# Nanobody edits against a Nitrospirota TonB family protein

The target is a TonB family protein from Nitrospirota.

Target sequence: MEDDDVDMLPEVHVHGLRLHAGQQRRPIPLRMPLPTIPPSLRGEPLDAWMRVRFLVKATGEATMVVLEPTDHRELTLAAVDVLERWTFLPQMDGDTPVDGELTVKIHFRTP

Starting nanobody (the binder), numbered sequentially along the chain: DVQLQASGGGSVQAGGSLRLSCVASQNTSIFDEMGWYRQVPGSQRERVALIPGDLGLYAGSVEGRFTISRDNAKNSIYLQMNNLKPEDSAVYYCRAISTSVYWGQGTQVTVSS

Backbone model:
Amino acid sequence: MEDDDVDMLPEVHVHGLRLHAGQQRRPIPLRMPLPTIPPSLRGEPLDAWMRVRFLVKATGEATMVVLEPTDHRELTLAAVDVLERWTFLPQMDGDTPVDGELTVKIHFRTP
Amino acid sequence: DVQLQASGGGSVQAGGSLRLSCVASQNTSIFDEMGWYRQVPGSQRERVALIPGDLGLYAGSVEGRFTISRDNAKNSIYLQMNNLKPEDSAVYYCRAISTSVYWGQGTQVTVSS
């Protein structure tokens, strides 16, 4: 059941979600909708990336920060609109939730 | 402790211009991102403009009319608002983010027909 339409979907990869061994567990995304590539950028090869940080409070409340935007302003804005909706489990110190942060790189690549 | 002071609001007629200023109590180079948000009573704050580094990102409703800029020597960011419309009336807040999120007190912008 392989369909050519599925192979043509934009490819978005998130890097930096690996948990580190140690005394504290970093925030874990619960819902992480992925940005879609704007129509104005479709039909051309795309190879762009951005870096974002999520500040996650002990309550789970998160604020998204753009550290390095893409070189396509429209793509960055579309991504920001979606990334602001991510939700997280907070960082833990043992069984106690604490404030923490998570930095990810998002890679946008089309064939 | 970081404090942000927003100023420059006021009343103007539609088509007019205003320039908002946000002065930080500490060196603005410590912030990863600064920006402007606005809020009308009964609604959520909405993003108006962000300036990660020196590159402005704008809400669609203000694209082409508003310009965000940063002057680290004055520990400030600015929002130049041109061709103002009645729907731009709101309390405008500056925000800065480093390891924490900081909000300024609002400055009122009122645009009359």
């Amino acid at each position: 059941m392989e369909d050519d339409d599925v192979d043509m979907l934009p490819e978005v990869h998130v890097h930096g979600l690996r948990l580190h061994a140690g005394q504290q567990r970093r925030p874990i995304p619960l819902r992480m909708p992925l940005p879609t590539i704007p129509p104005s950028l479709r039909g051309e090869p795309l190879d762009a990336w951005m870096r974002v940080r999520f500040l996650v409070k002990a309550t789970g409340e998160a604020t998204m920060v753009v550290l390095e935007p893409t070189d396509h302003r429209e793509l960055t804005l579309a991504a920001v609109d979606v990334l602001e909706r991510w939700t997280f489990l907070p960082q833990m110190d043992g069984d106690t939730p604490v404030d923490g942060e998570l930095t990810v790189k998002i890679h946008f690549r089309t064939p | 402790d970081v404090q942000l002071q927003a100023s420059g609001g006021g009343s103007v007629q539609a088509g007019g211009s205003l320039r908002l200023s946000c002065v930080a109590s500490q060196n603005t180079s410590i912030f990863d991102e600064m920006g402007w948000y606005r809020q009308v009573p009964g609604s959520q704050r909405e993003r108006v403009a962000l300036i990660p580094g020196d590159l402005g990102l704008y809400a669609g409703s203000v694209e082409g009319r508003f310009t965000i800029s940063r002057d680290n020597a004055k520990n400030s960011i600015y929002l130049q608002m041109n061709n103002l419309k009645p729907e731009d009336s709101a309390v405008y807040y500056c925000r800065a983010i480093s390891t924490s999120v900081y909000w300024g007190q609002g400055t009122q912008v009122t645009v009359s027909s």

All structures are computed, and every statement about binding is a prediction drawn from a modeled interface rather than a measurement.

## L57N

In the L57N variant, predicted recognition of the target is far poorer than in the starting design, which serves as the current lead. Binder L57, in CDR2, packs against R73 and T76 on a target helix. With asparagine there, the model cannot place the binder with confidence. A polar amide is probably a weak substitute for leucine against the nonpolar parts of those side chains.

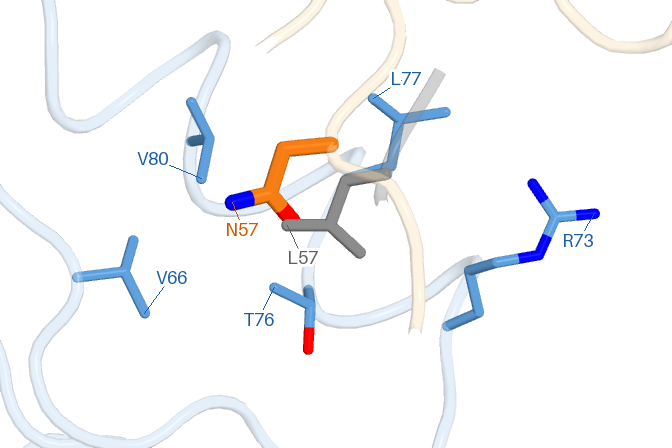
L57N near target R73, T76 and L77, with the old side chain in gray, the new one in orange and target residues in blue. Only one of the repeated predictions is pictured each time, with dashes for its possible hydrogen bonds; the discussion ignores those that don't recur across predictions.

## P52K

The predicted effect of P52K on binding is strongly negative. Binder P52, also in CDR2, rests against V66 on a target strand, and the lysine variant has no reliable binding mode. A long, charged side chain is likely hard to accommodate against a valine.

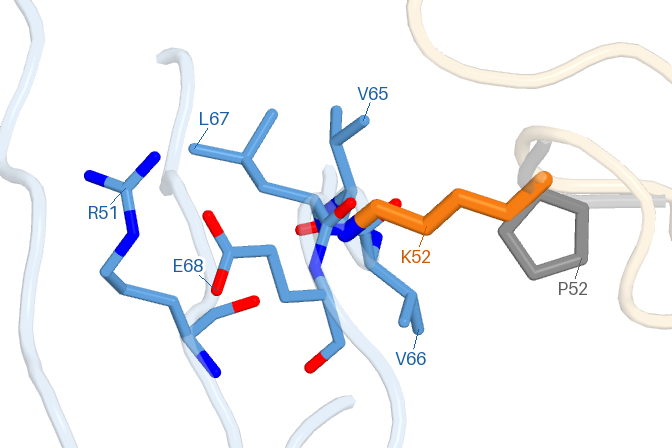
P52K laid onto the earlier design's pose, near target V65, V66 and L67.

## L57R

Variant L57R behaves in the model as a severely compromised binder. No dependable complex emerges once leucine's contacts with target R73 and T76 are given up. Arginine would bring a positive charge close to R73, although the similar result with neutral asparagine suggests that losing the leucine is enough.

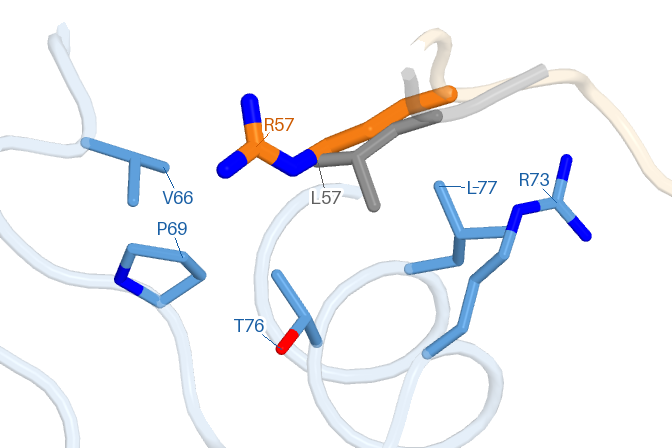
L57R near target P69, R73, T76 and L77.

## P52V

The predicted binding outcome for P52V, compared with the current lead, is a gain. Where proline touches only target V66, valine keeps that contact and also reaches P69 in a target loop. A compact, branched hydrocarbon appears to cover this nonpolar patch more fully. P52V is carried forward in the new lead.

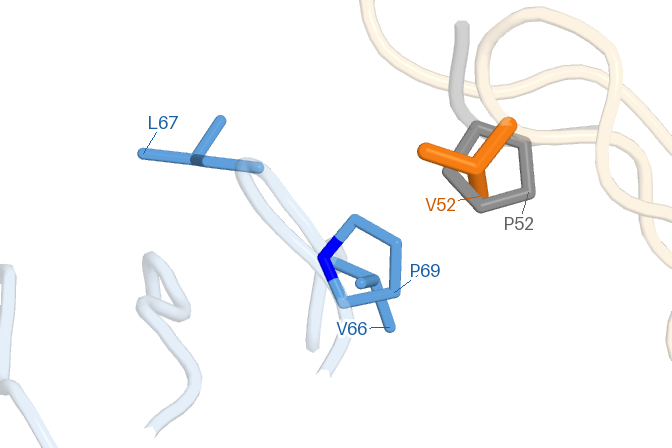
P52V near target V66, L67 and P69.

## I97H

In the I97H variant, recognition of the target is predicted to be much poorer. Binder I97, in CDR3, lies against V65 on the target strand, whereas the histidine variant yields no trustworthy pose. A flat imidazole ring probably fits badly in a space that suits a side chain branched at its β-carbon.

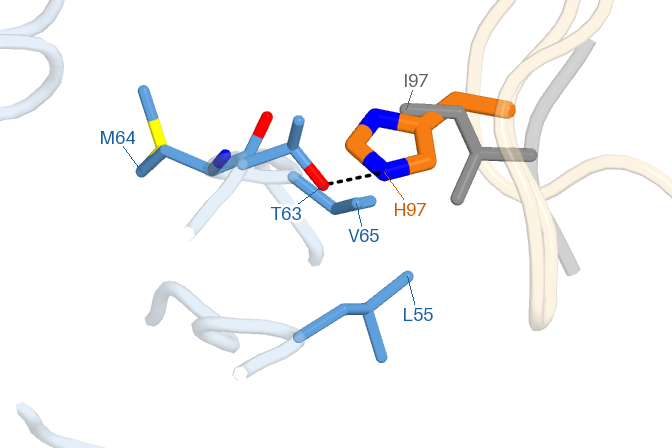
I97H near target L55, T63, M64 and V65.

## S98W

The computed effect of S98W on binding is sharply negative. Binder S98, in CDR3, only grazes target R53 and L55, yet tryptophan leaves the binder's placement uncertain. Such light contacts do not explain the size of the loss. The large ring may disturb the loop that also carries I97.

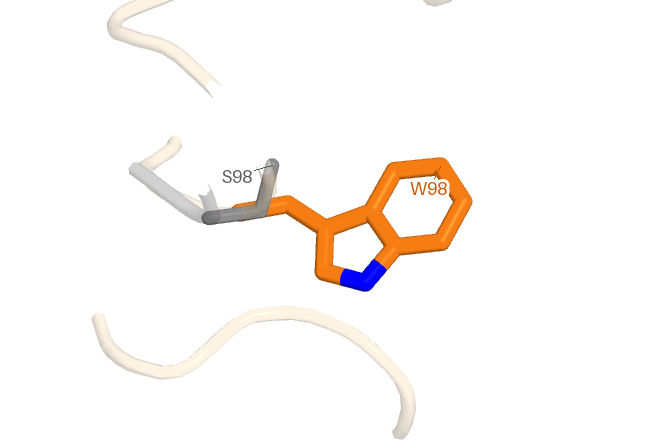
S98W, with no target residue close enough to be drawn.

## D32T

Variant D32T is predicted to be a weaker binder than the current lead. Binder D32, in CDR1, forms a salt bridge with target R53 and sits against L67. Threonine makes only glancing contact with R53, V65 and V66. The missing charge pair is the likely cost, since a neutral hydroxyl cannot complement arginine as a carboxylate does.

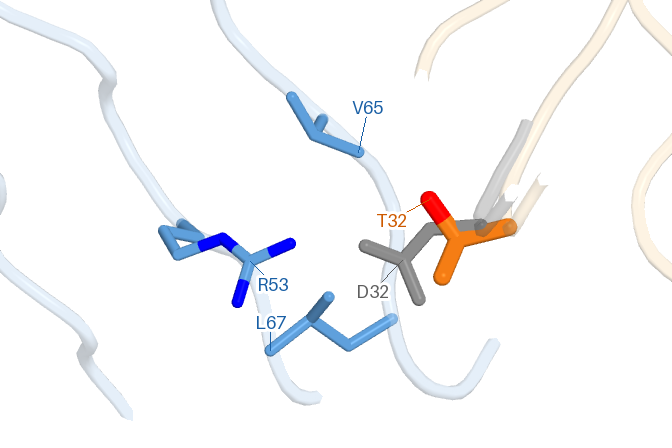
D32T near target R53, V65 and L67.

## L57G

For L57G, the predicted outcome relative to the current lead is a large loss. Glycine removes the side chain that meets target R73 and T76, and the model no longer settles on a complex. Because glycine adds neither bulk nor charge, the result suggests that leucine itself contributes, by packing against the helix or by steadying CDR2.

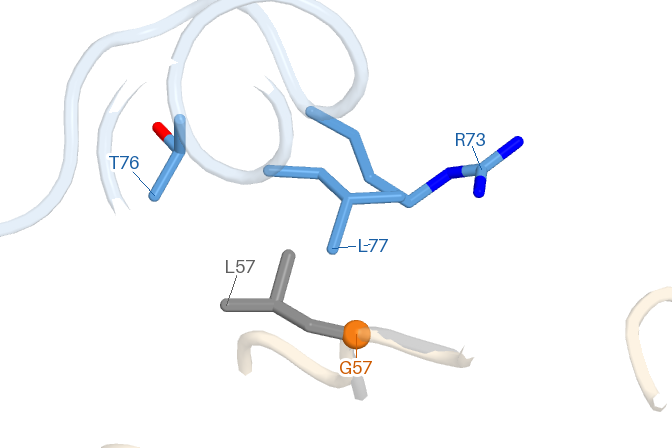
L57G laid onto the earlier design's pose, near target R73, T76 and L77.

## V52W

In the V52W variant, modeled recognition of the target is far poorer. Binder V52 fits against target V66 and P69, but with tryptophan the docking becomes unreliable. Taken with the lysine result, this points to limited room: proline and valine are accommodated, while a large side chain is disfavored even when hydrophobic.

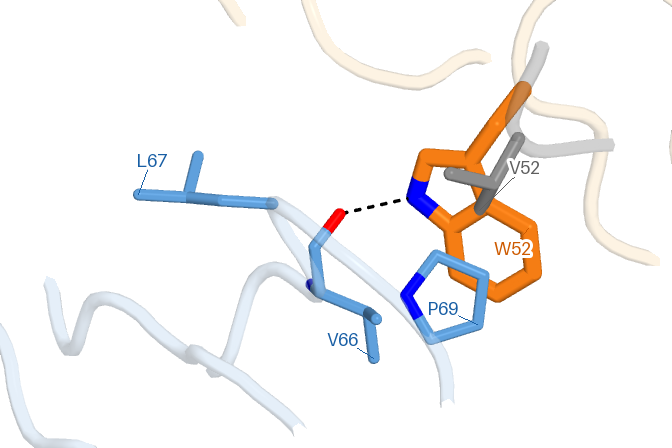
V52W near target V66, L67 and P69.

## R95F

The effect of R95F on predicted binding is strongly negative. Binder R95, at the base of CDR3, only brushes target T63 and M64, and the phenylalanine variant cannot be positioned with confidence. The direct contacts are too slight to account for this. A rigid aromatic ring may crowd nearby binder residues that face the target strand.

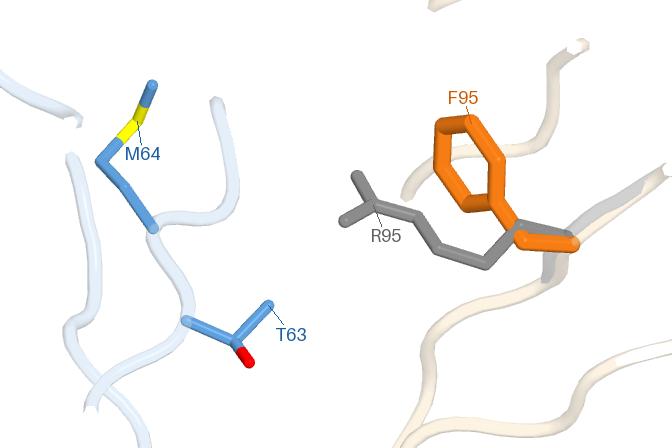
R95F laid onto the earlier design's pose, near target T63 and M64.

## I97M

Variant I97M behaves as a badly compromised binder in the prediction. Isoleucine's packing against target V65 gives way to an uncertain complex. Methionine is nonpolar and similar in volume, but longer, unbranched and more flexible, so shape seems to matter more here than hydrophobicity alone.

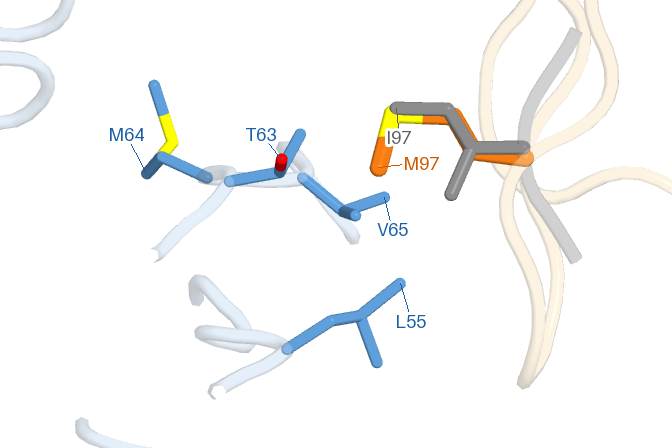
I97M near target L55, T63, M64 and V65.

## L57H

The computed outcome for L57H, set against the current lead, is a heavy loss. As with the earlier replacements at this position, no well-defined binding mode remains. Histidine restores the bulk that glycine lacks, but its polar, planar ring apparently cannot reproduce leucine's fit against target R73 and T76.

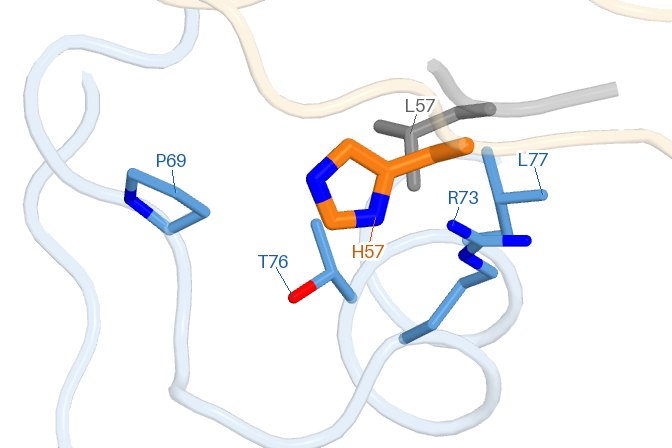
L57H near target P69, R73, T76 and L77.

## L57D

In the L57D variant, predicted recognition is far poorer. Aspartate could in principle pair with target R73, yet the model finds no convincing arrangement to replace leucine's packing on R73 and T76. With both charges, two polar residues and glycine all disfavored, the position appears to need a nonpolar side chain like leucine.

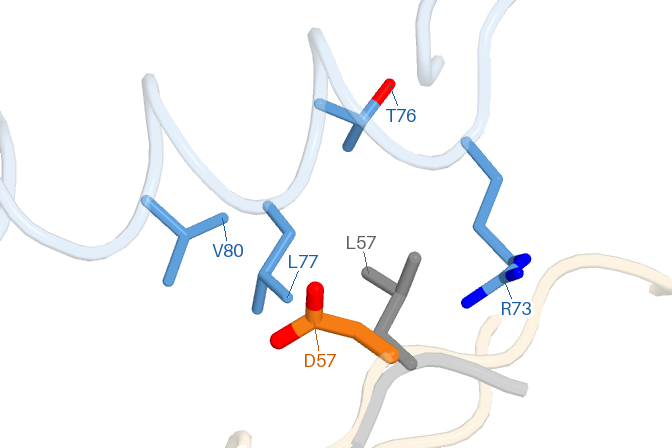
L57D laid onto the earlier design's pose, near target R73, T76, L77 and V80.

## E33Q

The predicted effect of E33Q on binding is positive. Binder E33, in CDR1, makes a hydrogen bond to the backbone of target V66. Glutamine keeps that bond and adds packing against V65. A neutral amide plausibly suits this stretch better, because it can both donate and accept hydrogen bonds and is easier to bury beside valines than a carboxylate. The edit joins P52V in the current lead.

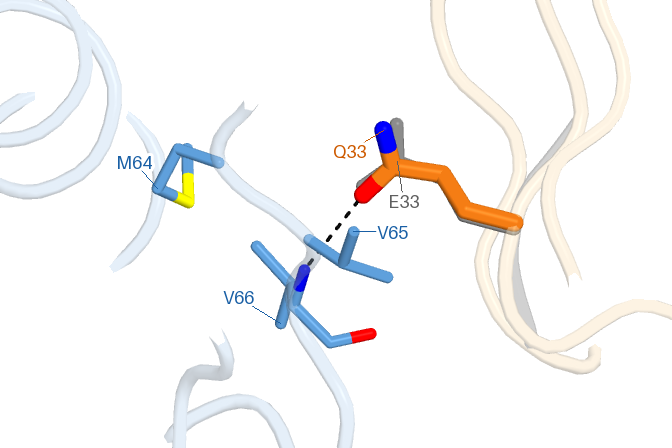
E33Q near target M64, V65 and V66.

## Y58A

Variant Y58A behaves in the model as an improved binder. Binder Y58, in CDR2, makes marginal contact with target R73 and L77, and alanine retains only a light touch on L77. No new contact explains the gain. Removing the ring may let CDR2 settle more comfortably against the helix. Y58A is kept in the current lead.

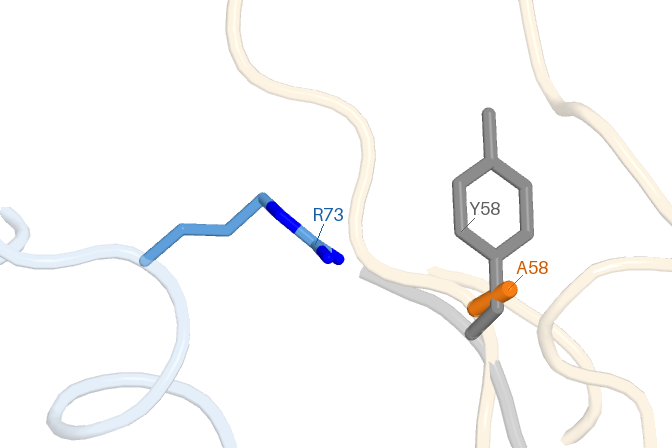
Y58A near target R73.

## R95Q

The predicted binding outcome for R95Q, with the current lead as the point of comparison, is a gain. Arginine skims target T63 and M64, and glutamine skims only T63. The notable change is nearby, where binder Q33 gains a hydrogen bond to the backbone of target M64. A smaller, flexible, polar residue may give Q33 room to reach the strand, which rigid phenylalanine would not. R95Q is carried forward.

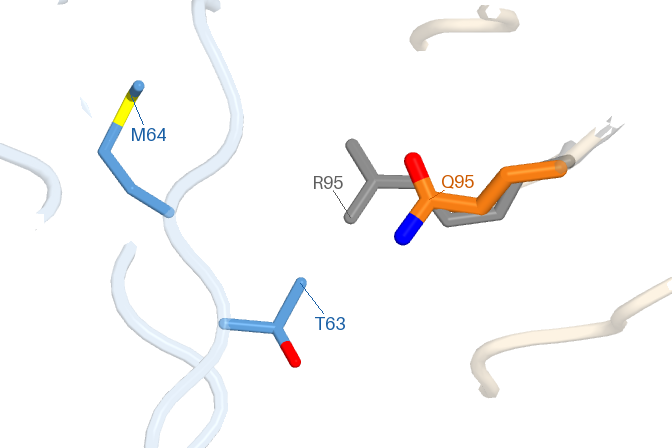
R95Q near target T63 and M64.

## Q33L

In the Q33L variant, recognition of the target is expected to be much poorer. Binder Q33 now hydrogen-bonds to the backbone of both M64 and V66 of the target while packing on V65. With leucine, confidence in the complex is lost. Its side chain cannot form hydrogen bonds, unlike glutamate or glutamine, so those bonds probably matter more than added hydrophobic surface.

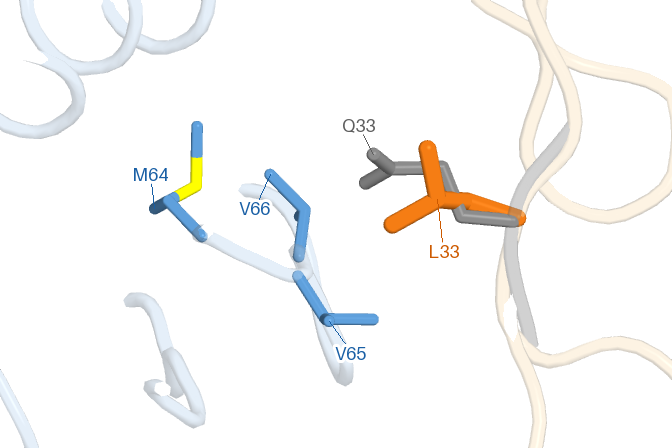
Q33L laid onto the earlier design's pose, near target M64, V65 and V66.

## I97T

The predicted effect of I97T on binding is roughly neutral. Threonine packs against target V65 as isoleucine does. Both are β-branched, unlike histidine and methionine, which supports the inference that this position selects for shape and tolerates some polarity. The current lead is unchanged and retains I97.

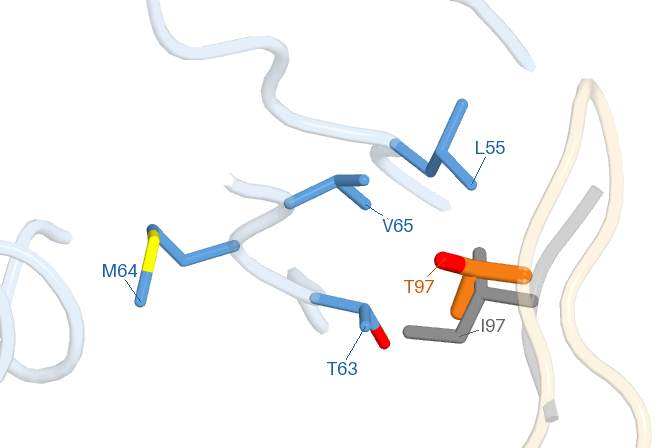
I97T near target L55, T63, M64 and V65.

## The final design

The best design carries E33Q, P52V, Y58A and R95Q. It is predicted to bind far better than the starting nanobody, and its interface is modeled with confidence.

Final sequence: DVQLQASGGGSVQAGGSLRLSCVASQNTSIFDQMGWYRQVPGSQRERVALIVGDLGLAAGSVEGRFTISRDNAKNSIYLQMNNLKPEDSAVYYCQAISTSVYWGQGTQVTVSS

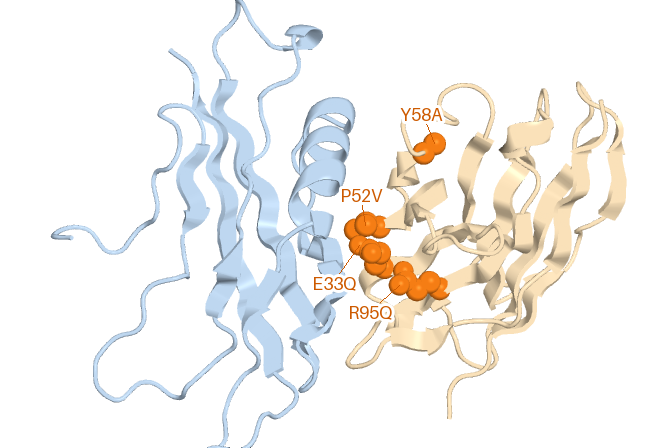
The whole final complex, with the target in pale blue, the binder in pale orange and the side chains that differ from the start as orange spheres.

## What the target wants from a binder

The predictions favor a close fit along the target strand from T63 to L67. Binder position 33 is best served by glutamine, which bonds to the backbone of M64 and V66 and packs on V65. Compact, β-branched side chains suit the positions around it: valine at 52 against target V66, and isoleucine or threonine at 97 against V65. Binder V101 covers target T63.

Charge pairs flank this strand. The predictions favor keeping aspartate at binder position 32 for target R53, which also forms a hydrogen bond with the backbone of binder S98. Framework residue R47 of the binder pairs with D81 and E84 on the target helix and packs on V80, although no variant tests it.

In the final model, binder L55 lies against target P69 and R73, and the backbone of binder G56 bonds to R73. L57 is no longer among the main contacts, but every replacement tried in earlier leads brings a large predicted loss, so leucine remains the favored choice. At the lightly contacting binder positions 58 and 95, the smaller alanine and glutamine are preferred to the original residues.

The predictions disfavor large side chains at binder position 52, aromatic rings at 95 and 98, histidine or methionine at 97, polar or charged residues or glycine at 57, loss of the charge at 32, and loss of hydrogen bonding at 33.